# Antibody Fv design against a bacterial cation transporter

Target, a bacterial cation transporter: MMNQYTHEEVVDVFLDHIRYLAIVHHVTGRIRVKAGWDAVKTLAKTGTSEIERVIGMIPGIHDYRVNKKALSVVIEYDPAVLPFSLWEDVGRLKDYPLHRDEVRERLLAILQGDKGGE

Starting Fv, numbered sequentially along each chain: VH: EVQLVESGGGLVQPGGSLRLSCAASGFALKYRSMNWVRQAPGKGLEWVGEIQNGYDKPTTHYAESVKGRFTISRDDSKNSLYLQMNSLKTEDTAVYYCARLRYGSSYSYSKEKREGPWGQGTTVTVSS VL: DIVMTQTPLSLSVTPGQPASISCKSSQSVLYSRGKTYLNWVLQKPGQSPQRLIYEASNRDSGVPDRFSGSGSGTDFTLKISRVEAEDVGVYYCMQYLKTVTFGQGTKLEIK

Predicted starting complex, target first:
């Protein structure tokens, strides 16, 4: 049985996987991201079990679908919890990796409920 | 109180090596990207590199002037940041600061957004 | 690399007079939705640097309102409406869009 994840661990596991992915399509509430060949080796080493566990721990994610042949993920989310602009910044981490801290702090605040709680 | 203290500076010959340490107190390094910045005598500030947090493996980024020679690491159990400097050159002579540069943005929700200190610096002199 | 060019490199100002420092970047430091990755940093004599302005125009906590930052894209300005003795030091613009680079610094002195 996997260990209980802290909020910091949930966010860091999520960001460690998604930062290799680029936005293919994004509308409010639904985002598709894709890995290129250069990211495949890194993601294969990491495996998918931890990302699958932590994605379910992020409030506002309704559903996700992985297409392993296309190397893509579609994520459906509540924009009132996870704003469109947050996902845009997440999707840019591939090209702007040094903005990780800022994105991390936004996600941590959401997990802690600081954006107005329940 | 929030504090960063650098140590390990000294005199070293060209081609030599030196390891700098940065001890943090009053906040945890584990969850923050940290930077090294240097200042040559009579000159301005120059970014050396950054280490970011990660679950499995932290990522590092370096200025071109030090890439391949310098390595940033951290030990979260000791709340410490390190700079390993190899193949030192005379142009590496500087005061070296550890610092947090990415904090307190307009979109930050962290209660820790004002915790972005600089250390007082440690002096490295590379000379024959 | 994004090169940051400051002018002037030195200022001598009578107390009470305004001062203005220009910073130009070799590439835009504008991010999405108008977010600008440009800070102003002050290093007072014998001290470590400290941030004054973040995201081009936002004063840090405790920074007097006589300091203001403006600009967008590639052209940025730090203004001090009335220079005081404690304002002496070296002022740096700093971009942090992808990597981090500093301007050369502007030394402010009291005349």
């Amino acid at each position: 049985m996997m260990n209980q994840y802290t909020h910091e661990e949930v966010v860091d596991v999520f960001l460690d996987h998604i930062r290799y992915l680029a936005i293919v399509h994004h509308v409010t509430g639904r985002i598709r991201v894709k890995a290129g060949w250069d990211a495949v080796k890194t993601l294969a080493k990491t495996g998918t079990s931890e990302i699958e566990r932590v994605i379910g721990m992020i409030p506002g994610i309704h559903d996700y679908r992985v297409n392993k042949k296309a190397l893509s993920v579609v994520i459906e989310y509540d924009p009132a919890v996870l704003p469109f602009s947050l996902w845009e910044d997440v999707g840019r981490l591939k090209d702007y990796p040094l903005h990780r801290d800022e994105v991390r702090e936004r996600l941590l605040a959401i997990l802690q409920g600081d954006k107005g709680g329940e | 109180e929030v504090q960063l203290v650098e140590s390990g500076g000294g005199l070293v010959q060209p081609g030599g090596s030196l390891r700098l340490s940065c001890a943090a107190s009053g906040f945890a390094l584990k969850y923050r990207s940290m930077n090294w910045v240097r200042q040559a005598p009579g000159k301005g500030l120059e970014w050396v590199g950054e280490i970011q947090n990660g679950y499995d493996k932290p990522t590092t980024h370096y200025a071109e002037s030090v890439k391949g020679r310098f390595t940033i690491s951290r030990d979260d159990s000791k709340n410490s940041l390190y700079l390993q400097m190899n193949s030192l050159k005379t142009e590496d002579t500087a005061v070296y600061y550890c610092a947090r540069l990415r904090y307190g943005s307009s979109y930050s929700y962290s209660k820790e957004k004002r915790e972005g200190p600089w250390g007082q610096g440690t002096t490295v002199t590379v000379s024959s | 690399d994004i090169v940051m060019t400051q002018t002037p490199l030195s200022l001598s100002v009578t107390p009470g007079q305004p001062a203005s420092i220009s910073c130009k970047s070799s590439q835009s430091v504008l991010y999405s939705r108008g977010k600008t990755y440009l800070n102003w940093v002050l290093q007072k004599p014998g001290q470590s640097p400290q941030r004054l302005i973040y995201e081009a125009s936002n004063r840090d906590s405790g920074v007097p309102d006589r300091f203001s930052g403006s600009g967008s894209g590639t052209d940025f300005t730090l203004k001090i409406s009335r220079v005081e003795a404690e304002d002496v030091g070296v002022y740096y613009c700093m971009q942090y869009l992808k990597t981090v680079t500093f301007g050369q610094g502007t030394k402010l002195e009291i005349k």

All structures and effects on binding described here were computed from predictions of the interface, and none was measured.

## Heavy CDR2 and light CDR1

The first candidate combined heavy Thr59→Asp/light Tyr31→Phe. Neither old residue had assignable contacts, because the starting Fv could not be placed reliably on the target. The variant was annotated as strongly enhancing predicted affinity and became the parent sequence, the base for further replacements. Heavy Asp59 formed a salt bridge with target Arg19, and light Phe31 lay against target Arg92 and Tyr96. A charge pair and an aromatic contact plausibly anchored both chains, though their contributions were not separated.

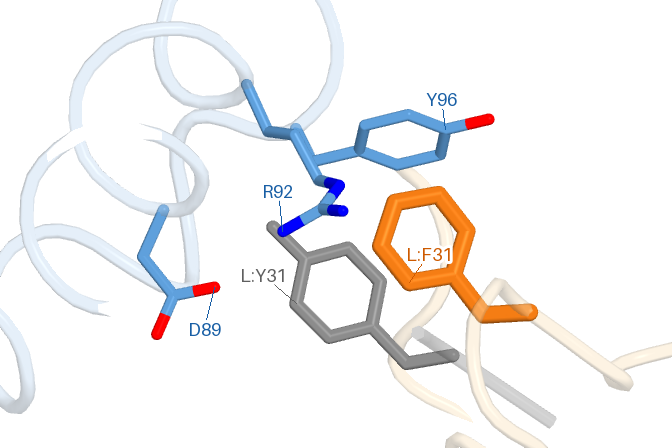
Light Tyr31→Phe, with the old side chain in gray, the new one in orange, and target Asp89, Arg92 and Tyr96 in blue. Here and below, any dashes link polar atoms that lie close in one sampled model; the description keeps to bonds found in a majority of the models.

Light Phe31→Asp exchanged the ring resting on target Arg92 and Tyr96 for a small acid. Its predicted effect on binding was favorable, and this candidate became the parent sequence. The aspartate paired with target Arg92 and still touched target Tyr96. The Fv shifted, gaining salt bridges from heavy Arg100 to target Asp101 and Glu105 while heavy Tyr109 lost target Gln112. The benefit may have come from the local charge match, the new placement or both.

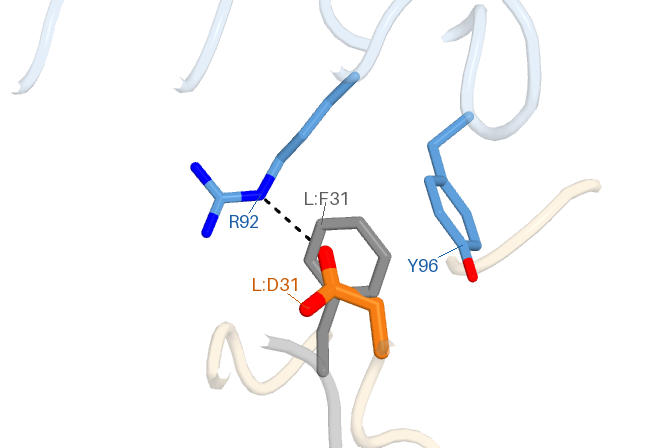
Light Phe31→Asp beside target Arg92 and Tyr96, with the old binder superposed on the new pose.

## Heavy CDR2 and the CDR3 loops

Heavy Asp56→Tyr/heavy Tyr109→Lys altered one residue with a backbone hydrogen bond to target Asp16 and another resting on target Arg106. Against the parent sequence, the variant was predicted to bind more weakly, and it was dropped. In a shifted pose, heavy Tyr56 kept the backbone bond and spread over target Asp16, His17, Thr46 and Glu50, but heavy Lys109 found no lasting partner. Losing the ring at heavy 109 may have outweighed the added packing.

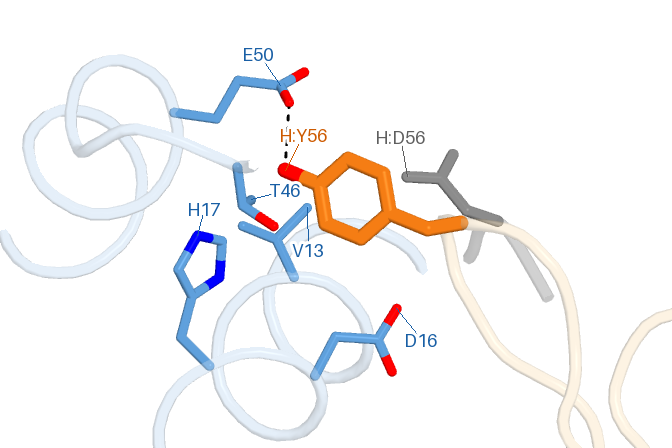
Heavy Asp56→Tyr among target Val13, Asp16, His17, Thr46 and Glu50.

Next came heavy Gly54→Leu/heavy Ser110→Asp/light Val100→Pro. The old contacts were faint: the glycine grazed target Asp12, Asp16 and Arg100, the serine target Glu105, and the valine target Leu98. Our calculations indicated that the set disfavored complex formation, so the parent sequence stayed. The Fv moved, heavy Leu54 leaned on target Arg100, and light Pro100 made no stable contact. Heavy Asp110 sat near target Glu105, making repulsion between acids one possible cause.

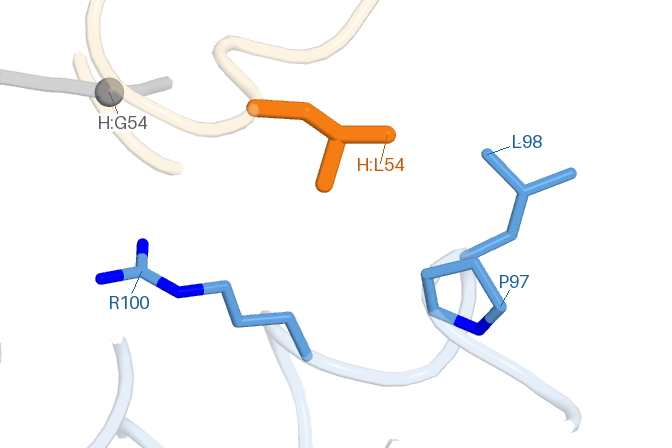
Heavy Gly54→Leu near target Pro97, Leu98 and Arg100, with the old binder superposed on the new pose.

Heavy Asn53→Ile replaced a residue that touched target Arg104 and hydrogen-bonded to target Arg100 through both backbone and side chain. Introducing it was predicted to lower binding sharply, and it was not kept. The Fv no longer had a dependable placement. Isoleucine lacks the amide that engaged the arginine, and its branching near the backbone may also have strained the loop.

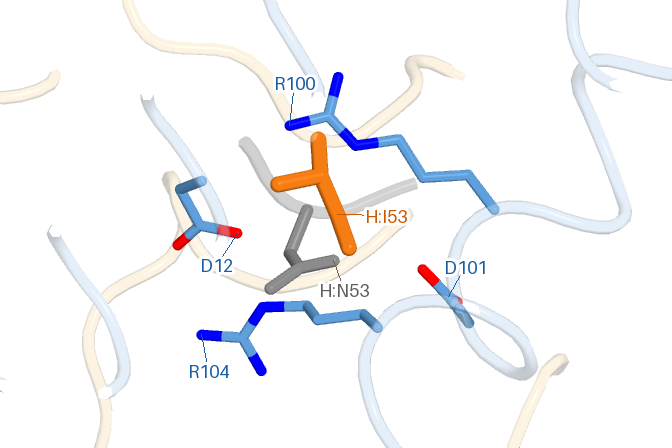
Heavy Asn53→Ile with target Asp12, Arg100, Asp101 and Arg104.

Another candidate carried heavy Lys57→Trp/heavy Asp59→Glu/heavy Tyr103→Phe. The lysine had brushed target Arg19, the aspartate had paired with that arginine, and the tyrosine had met target Leu98 while its backbone bonded to target Glu102. The variant was annotated as roughly preserving predicted affinity, and the parent sequence stood. Heavy Glu59 kept the salt bridge, heavy Phe103 stayed on target Leu98, and heavy Trp57 reached target Asp16 and Thr46. Heavy Arg100 lost its salt bridges, so gains and losses may have cancelled.

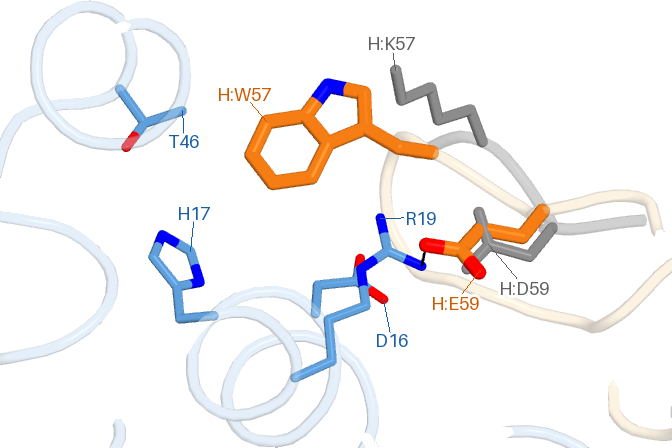
Heavy Lys57→Trp/heavy Asp59→Glu with target Asp16, His17, Arg19 and Thr46.

## The CDR1 loops and their neighbors

Light Tyr37→Lys removed a ring that lay against target Tyr96 and His99. The computed effect on binding was strongly unfavorable, and the candidate was discarded. No reliable complex emerged. A flexible, charged chain was probably a poor substitute for a flat surface beside those target rings.

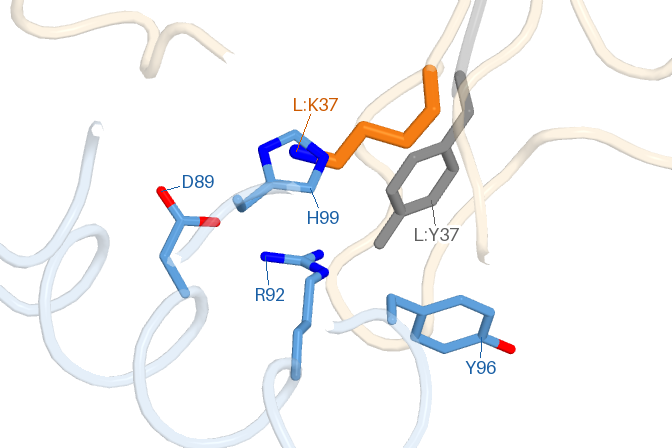
Light Tyr37→Lys overlaid on the parent pose, near target Asp89, Arg92, Tyr96 and His99.

Light Arg33→Asp reversed the charge of a residue that touched target Ile23 and formed a salt bridge with target Glu88. The variant was predicted to bind far more weakly than the parent sequence, which was retained. Its position on the target was uncertain. The aspartate likely turned attraction into repulsion near target Glu88 and Asp89.

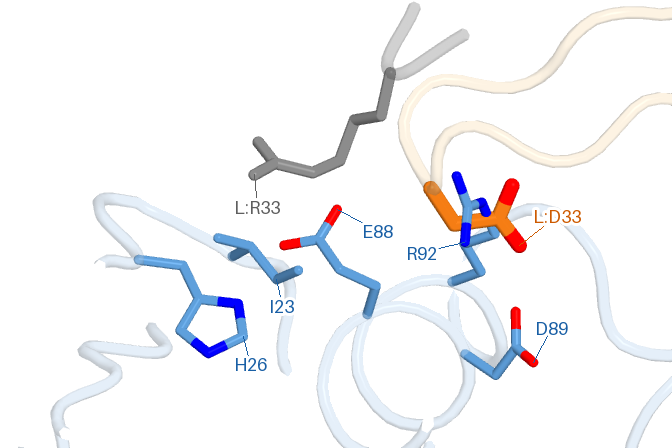
Light Arg33→Asp overlaid on the parent pose, near target Ile23, His26, Glu88, Asp89 and Arg92.

Heavy Ser33→Ala/heavy Asp59→Thr trimmed a serine touching target Asp101 and returned the partner of target Arg19 to its starting identity. Our calculations indicated that the pair greatly disfavored complex formation, and neither replacement was kept. As at the start, the Fv could not be placed with confidence. This fitted a need for an acid at heavy 59, although the lost serine hydroxyl may also have mattered.

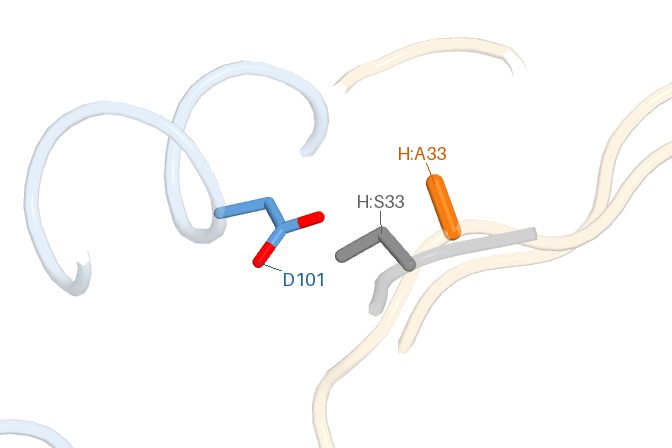
Heavy Ser33→Ala beside target Asp101.

Heavy Tyr31→Phe/heavy Arg100→Asn/light Lys35→Ser spanned three loops. The tyrosine had contacted target Glu8 and Arg104, the arginine had bridged to target Asp101 and Glu105, and the lysine had paired with target Asp89 while close to the like-charged target Arg92. Introducing the set was predicted to lower binding greatly, so it was set aside. No trustworthy pose remained. Removing two positive charges that faced target acids was a plausible cause, but no replacement was tested alone.

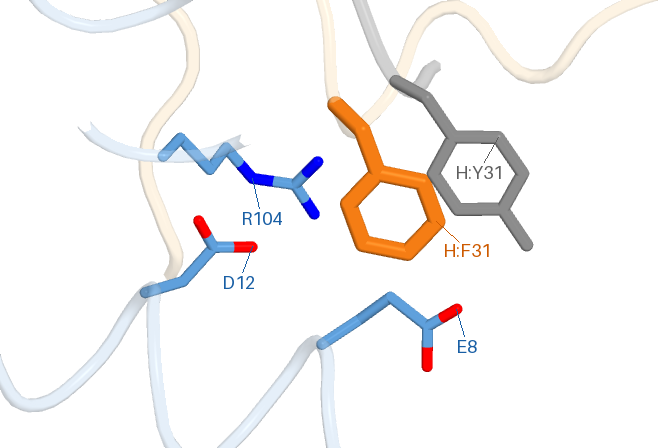
Heavy Tyr31→Phe with target Glu8, Asp12 and Arg104.

In light CDR3, light Tyr96→Phe took the hydroxyl off a ring that rested on target His99. The variant was annotated as leaving predicted affinity about the same and was not adopted. The phenylalanine only skimmed target Leu98, suggesting that the hydroxyl and the old contact had contributed little.

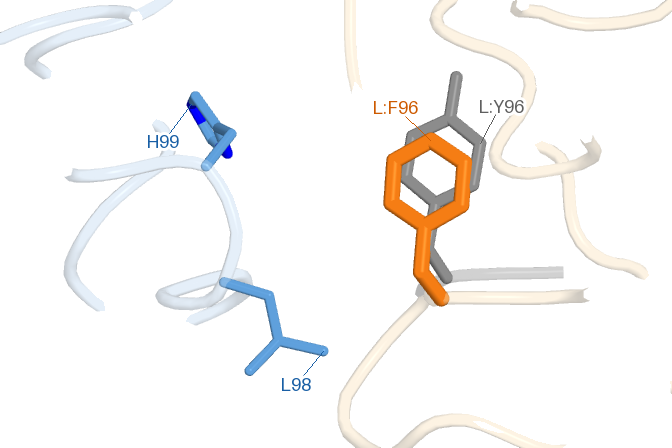
Light Tyr96→Phe beside target Leu98 and His99.

## The target surfaces around Asp16 and His99

Heavy Gly54→Arg put a long, charged side chain where glycine had only grazed target Asp12, Asp16 and Arg100. Its modelled effect on binding was strongly unfavorable, leaving the parent sequence unchanged. The arginine did gain a salt bridge to target Asp16 and a hydrogen bond to target Tyr20. However, it approached the positive target Arg19, and heavy Asn53 lost a hydrogen bond to target Arg100 and its contact with target Arg104. Added bulk may have displaced useful neighboring contacts, which would also fit the leucine candidate.

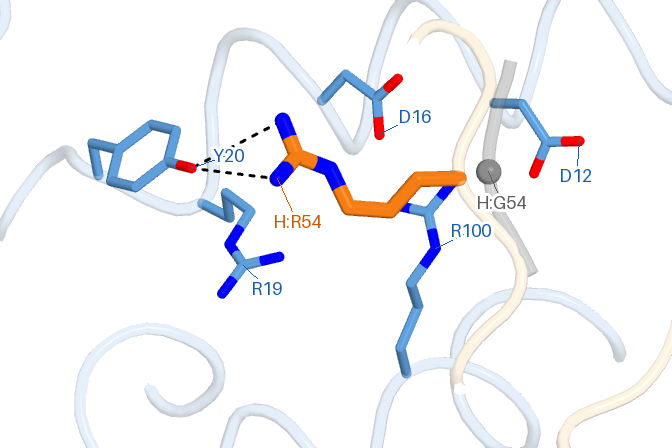
Heavy Gly54→Arg among target Asp12, Asp16, Arg19, Tyr20 and Arg100.

Heavy Gln52→Asp/light Lys35→His/light Tyr37→Phe followed. The glutamine had bonded to the backbone of target Pro97 and touched target Arg100, the lysine had paired with target Asp89, and the tyrosine had met target Tyr96 and His99. Compared with the parent sequence, the variant was expected to bind much more weakly, and it was abandoned. With no reliable pose to inspect, lost hydrogen bonding and a weakened charge pair were only possible explanations.

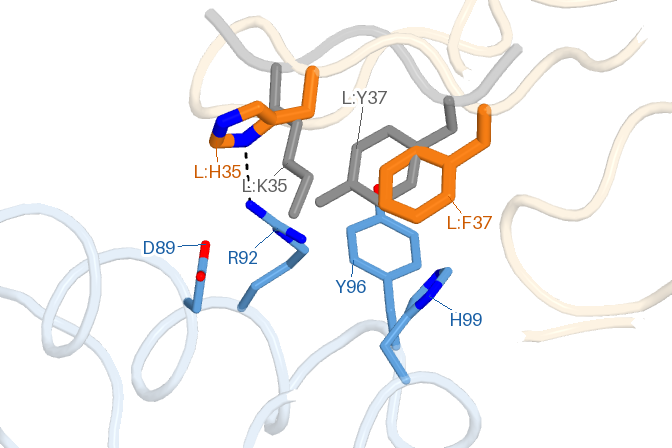
Light Tyr37→Phe/light Lys35→His with target Asp89, Arg92, Tyr96 and His99.

Heavy Gly54→Trp/heavy Gly104→Ser/light Tyr37→Gln changed the glycine near target Asp16, a glycine whose backbone bonded to target Glu102, and the ring against target Tyr96 and His99. Our calculations indicated that this strongly disfavored complex formation, and the parent sequence remained. The Fv found no well-defined position. Crowding where the glycines had been, or loss of the light-chain ring, could have been responsible.

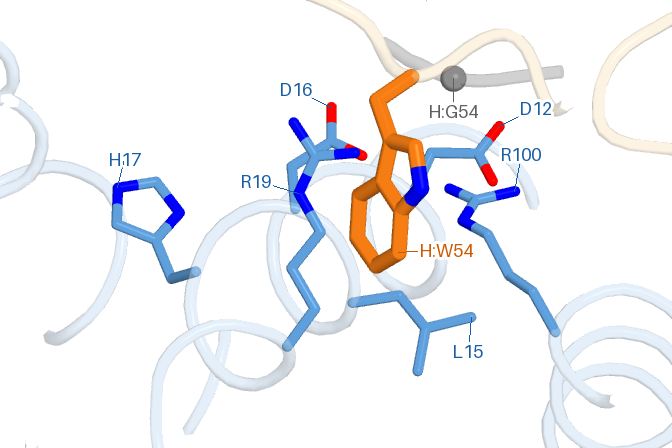
Heavy Gly54→Trp overlaid on the parent pose, near target Asp12, Asp16, Arg19 and Arg100.

In heavy Tyr31→Ser/heavy Asp56→Tyr/light Asp31→Phe, the old tyrosine had touched target Glu8 and Arg104. Heavy Asp56 had made a backbone bond to target Asp16, and light Asp31 had engaged target Arg92 and Tyr96. Introducing the three was predicted to raise binding, and the candidate became the parent sequence. In a shifted pose, heavy Ser31 hydrogen-bonded to target Glu8, and light Phe31 covered target Arg92, Tyr96 and His99. Heavy Tyr56 kept the backbone bond, lay across target Asp16, Thr46 and Glu50, and bonded to target His17. A neutral ring may have suited that acidic patch better than aspartate. Yet heavy Tyr56 had fared worse alongside heavy Lys109, and aspartate had earlier beaten phenylalanine at light 31, so the gain could be assigned only to the combination.

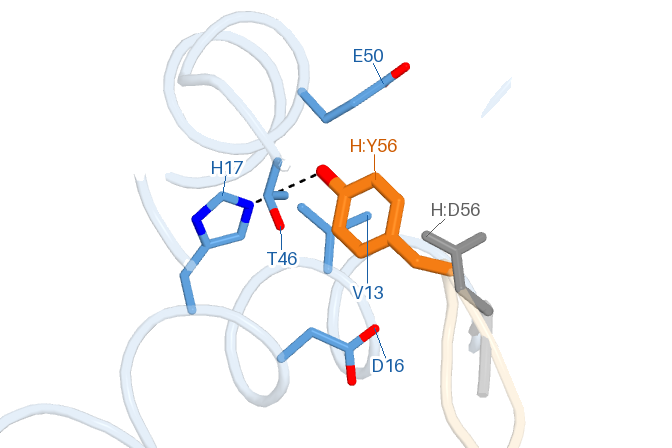
Heavy Asp56→Tyr with target Val13, Asp16, His17, Thr46 and Glu50.

Heavy Tyr56→Asn/heavy Tyr107→Glu replaced that ring over target Asp16, Thr46 and Glu50, and another lying on target Asp101, Glu102 and Glu105. The variant was annotated as greatly lowering predicted affinity and was not carried forward. Heavy Asn56 scarcely reached target Asp16, while heavy Glu107 sat near the like-charged target Glu102. Lost packing and added repulsion could both have contributed.

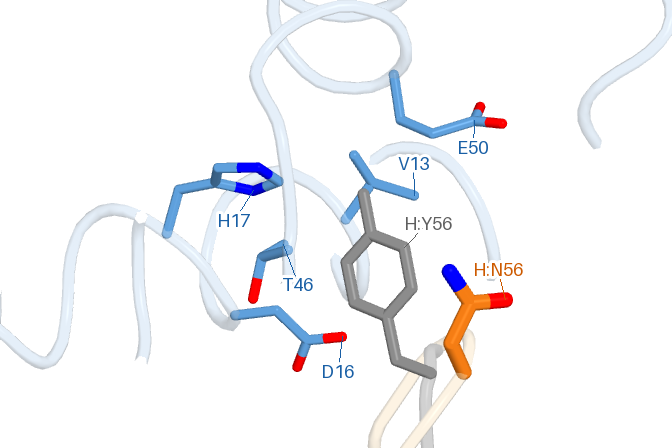
Heavy Tyr56→Asn among target Val13, Asp16, His17, Thr46 and Glu50.

Heavy Lys30→Arg/light Tyr37→Phe changed a lysine that brushed target Glu8 and a tyrosine that now touched and hydrogen-bonded to target His99 and Glu102. The predicted effect on binding was about null, and the parent sequence was kept. Heavy Arg30 stayed peripheral, while light Phe37 lost the hydrogen bonds but remained against target His99. In this pose, the ring apparently mattered more than its hydroxyl.

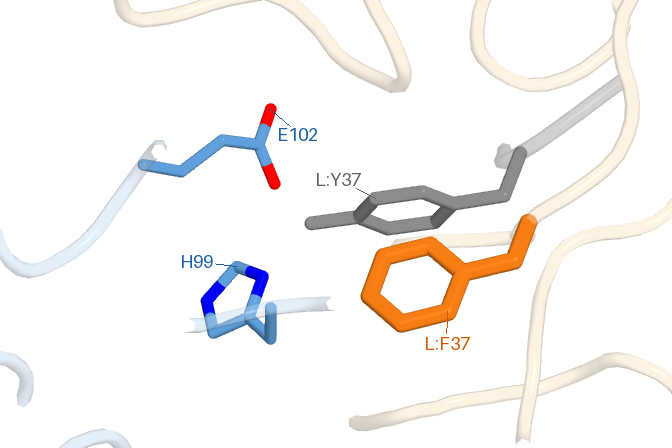
Light Tyr37→Phe beside target His99 and Glu102.

## The whole interface

The best design differed from the start by heavy Tyr31→Ser/heavy Asp56→Tyr/heavy Thr59→Asp/light Tyr31→Phe. It had a confidently modelled interface and far better predicted binding than the starting Fv.

Its sequence: VH: EVQLVESGGGLVQPGGSLRLSCAASGFALKSRSMNWVRQAPGKGLEWVGEIQNGYYKPDTHYAESVKGRFTISRDDSKNSLYLQMNSLKTEDTAVYYCARLRYGSSYSYSKEKREGPWGQGTTVTVSS VL: DIVMTQTPLSLSVTPGQPASISCKSSQSVLFSRGKTYLNWVLQKPGQSPQRLIYEASNRDSGVPDRFSGSGSGTDFTLKISRVEAEDVGVYYCMQYLKTVTFGQGTKLEIK

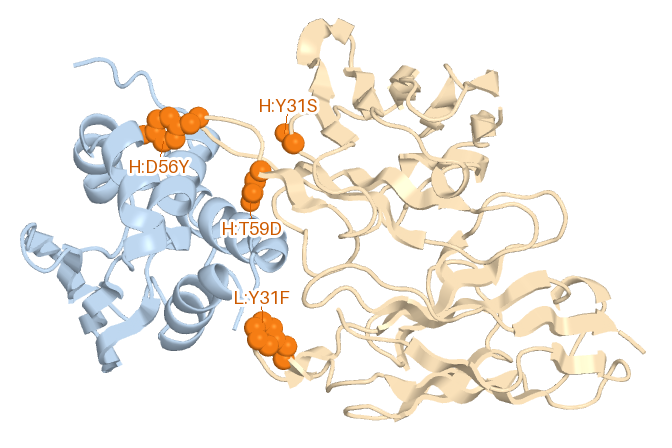
The whole final complex, with the target in pale blue, the binder in pale orange and side chains that differ from the start as orange spheres.

In heavy CDR2, the predictions favored an acid at 59 facing target Arg19, asparagine at 53 beside target Arg100 and Arg104, and glycine at 54. In the final combination they also favored heavy Tyr56 across target Asp16, Thr46 and Glu50, with heavy Ser31 bonding to target Glu8. In heavy CDR3, Tyr107 and Tyr109 covered the target helix from Asp101 to Gln112.

On the light chain, the predictions favored an aromatic ring at 37 against target His99 and arginine at 33 near target Glu88 or Asp89. Light 31 could meet target Arg92 and Tyr96 with aspartate or phenylalanine, depending on the accompanying residues.

The clearest things to avoid were isoleucine at heavy 53, arginine at heavy 54, aspartate at light 33 and lysine at light 37, each tested alone. Less directly, the predictions argued against other bulky residues at heavy 54, losing the heavy CDR3 rings at 107 and 109, and placing acids beside target Glu102 and Glu105.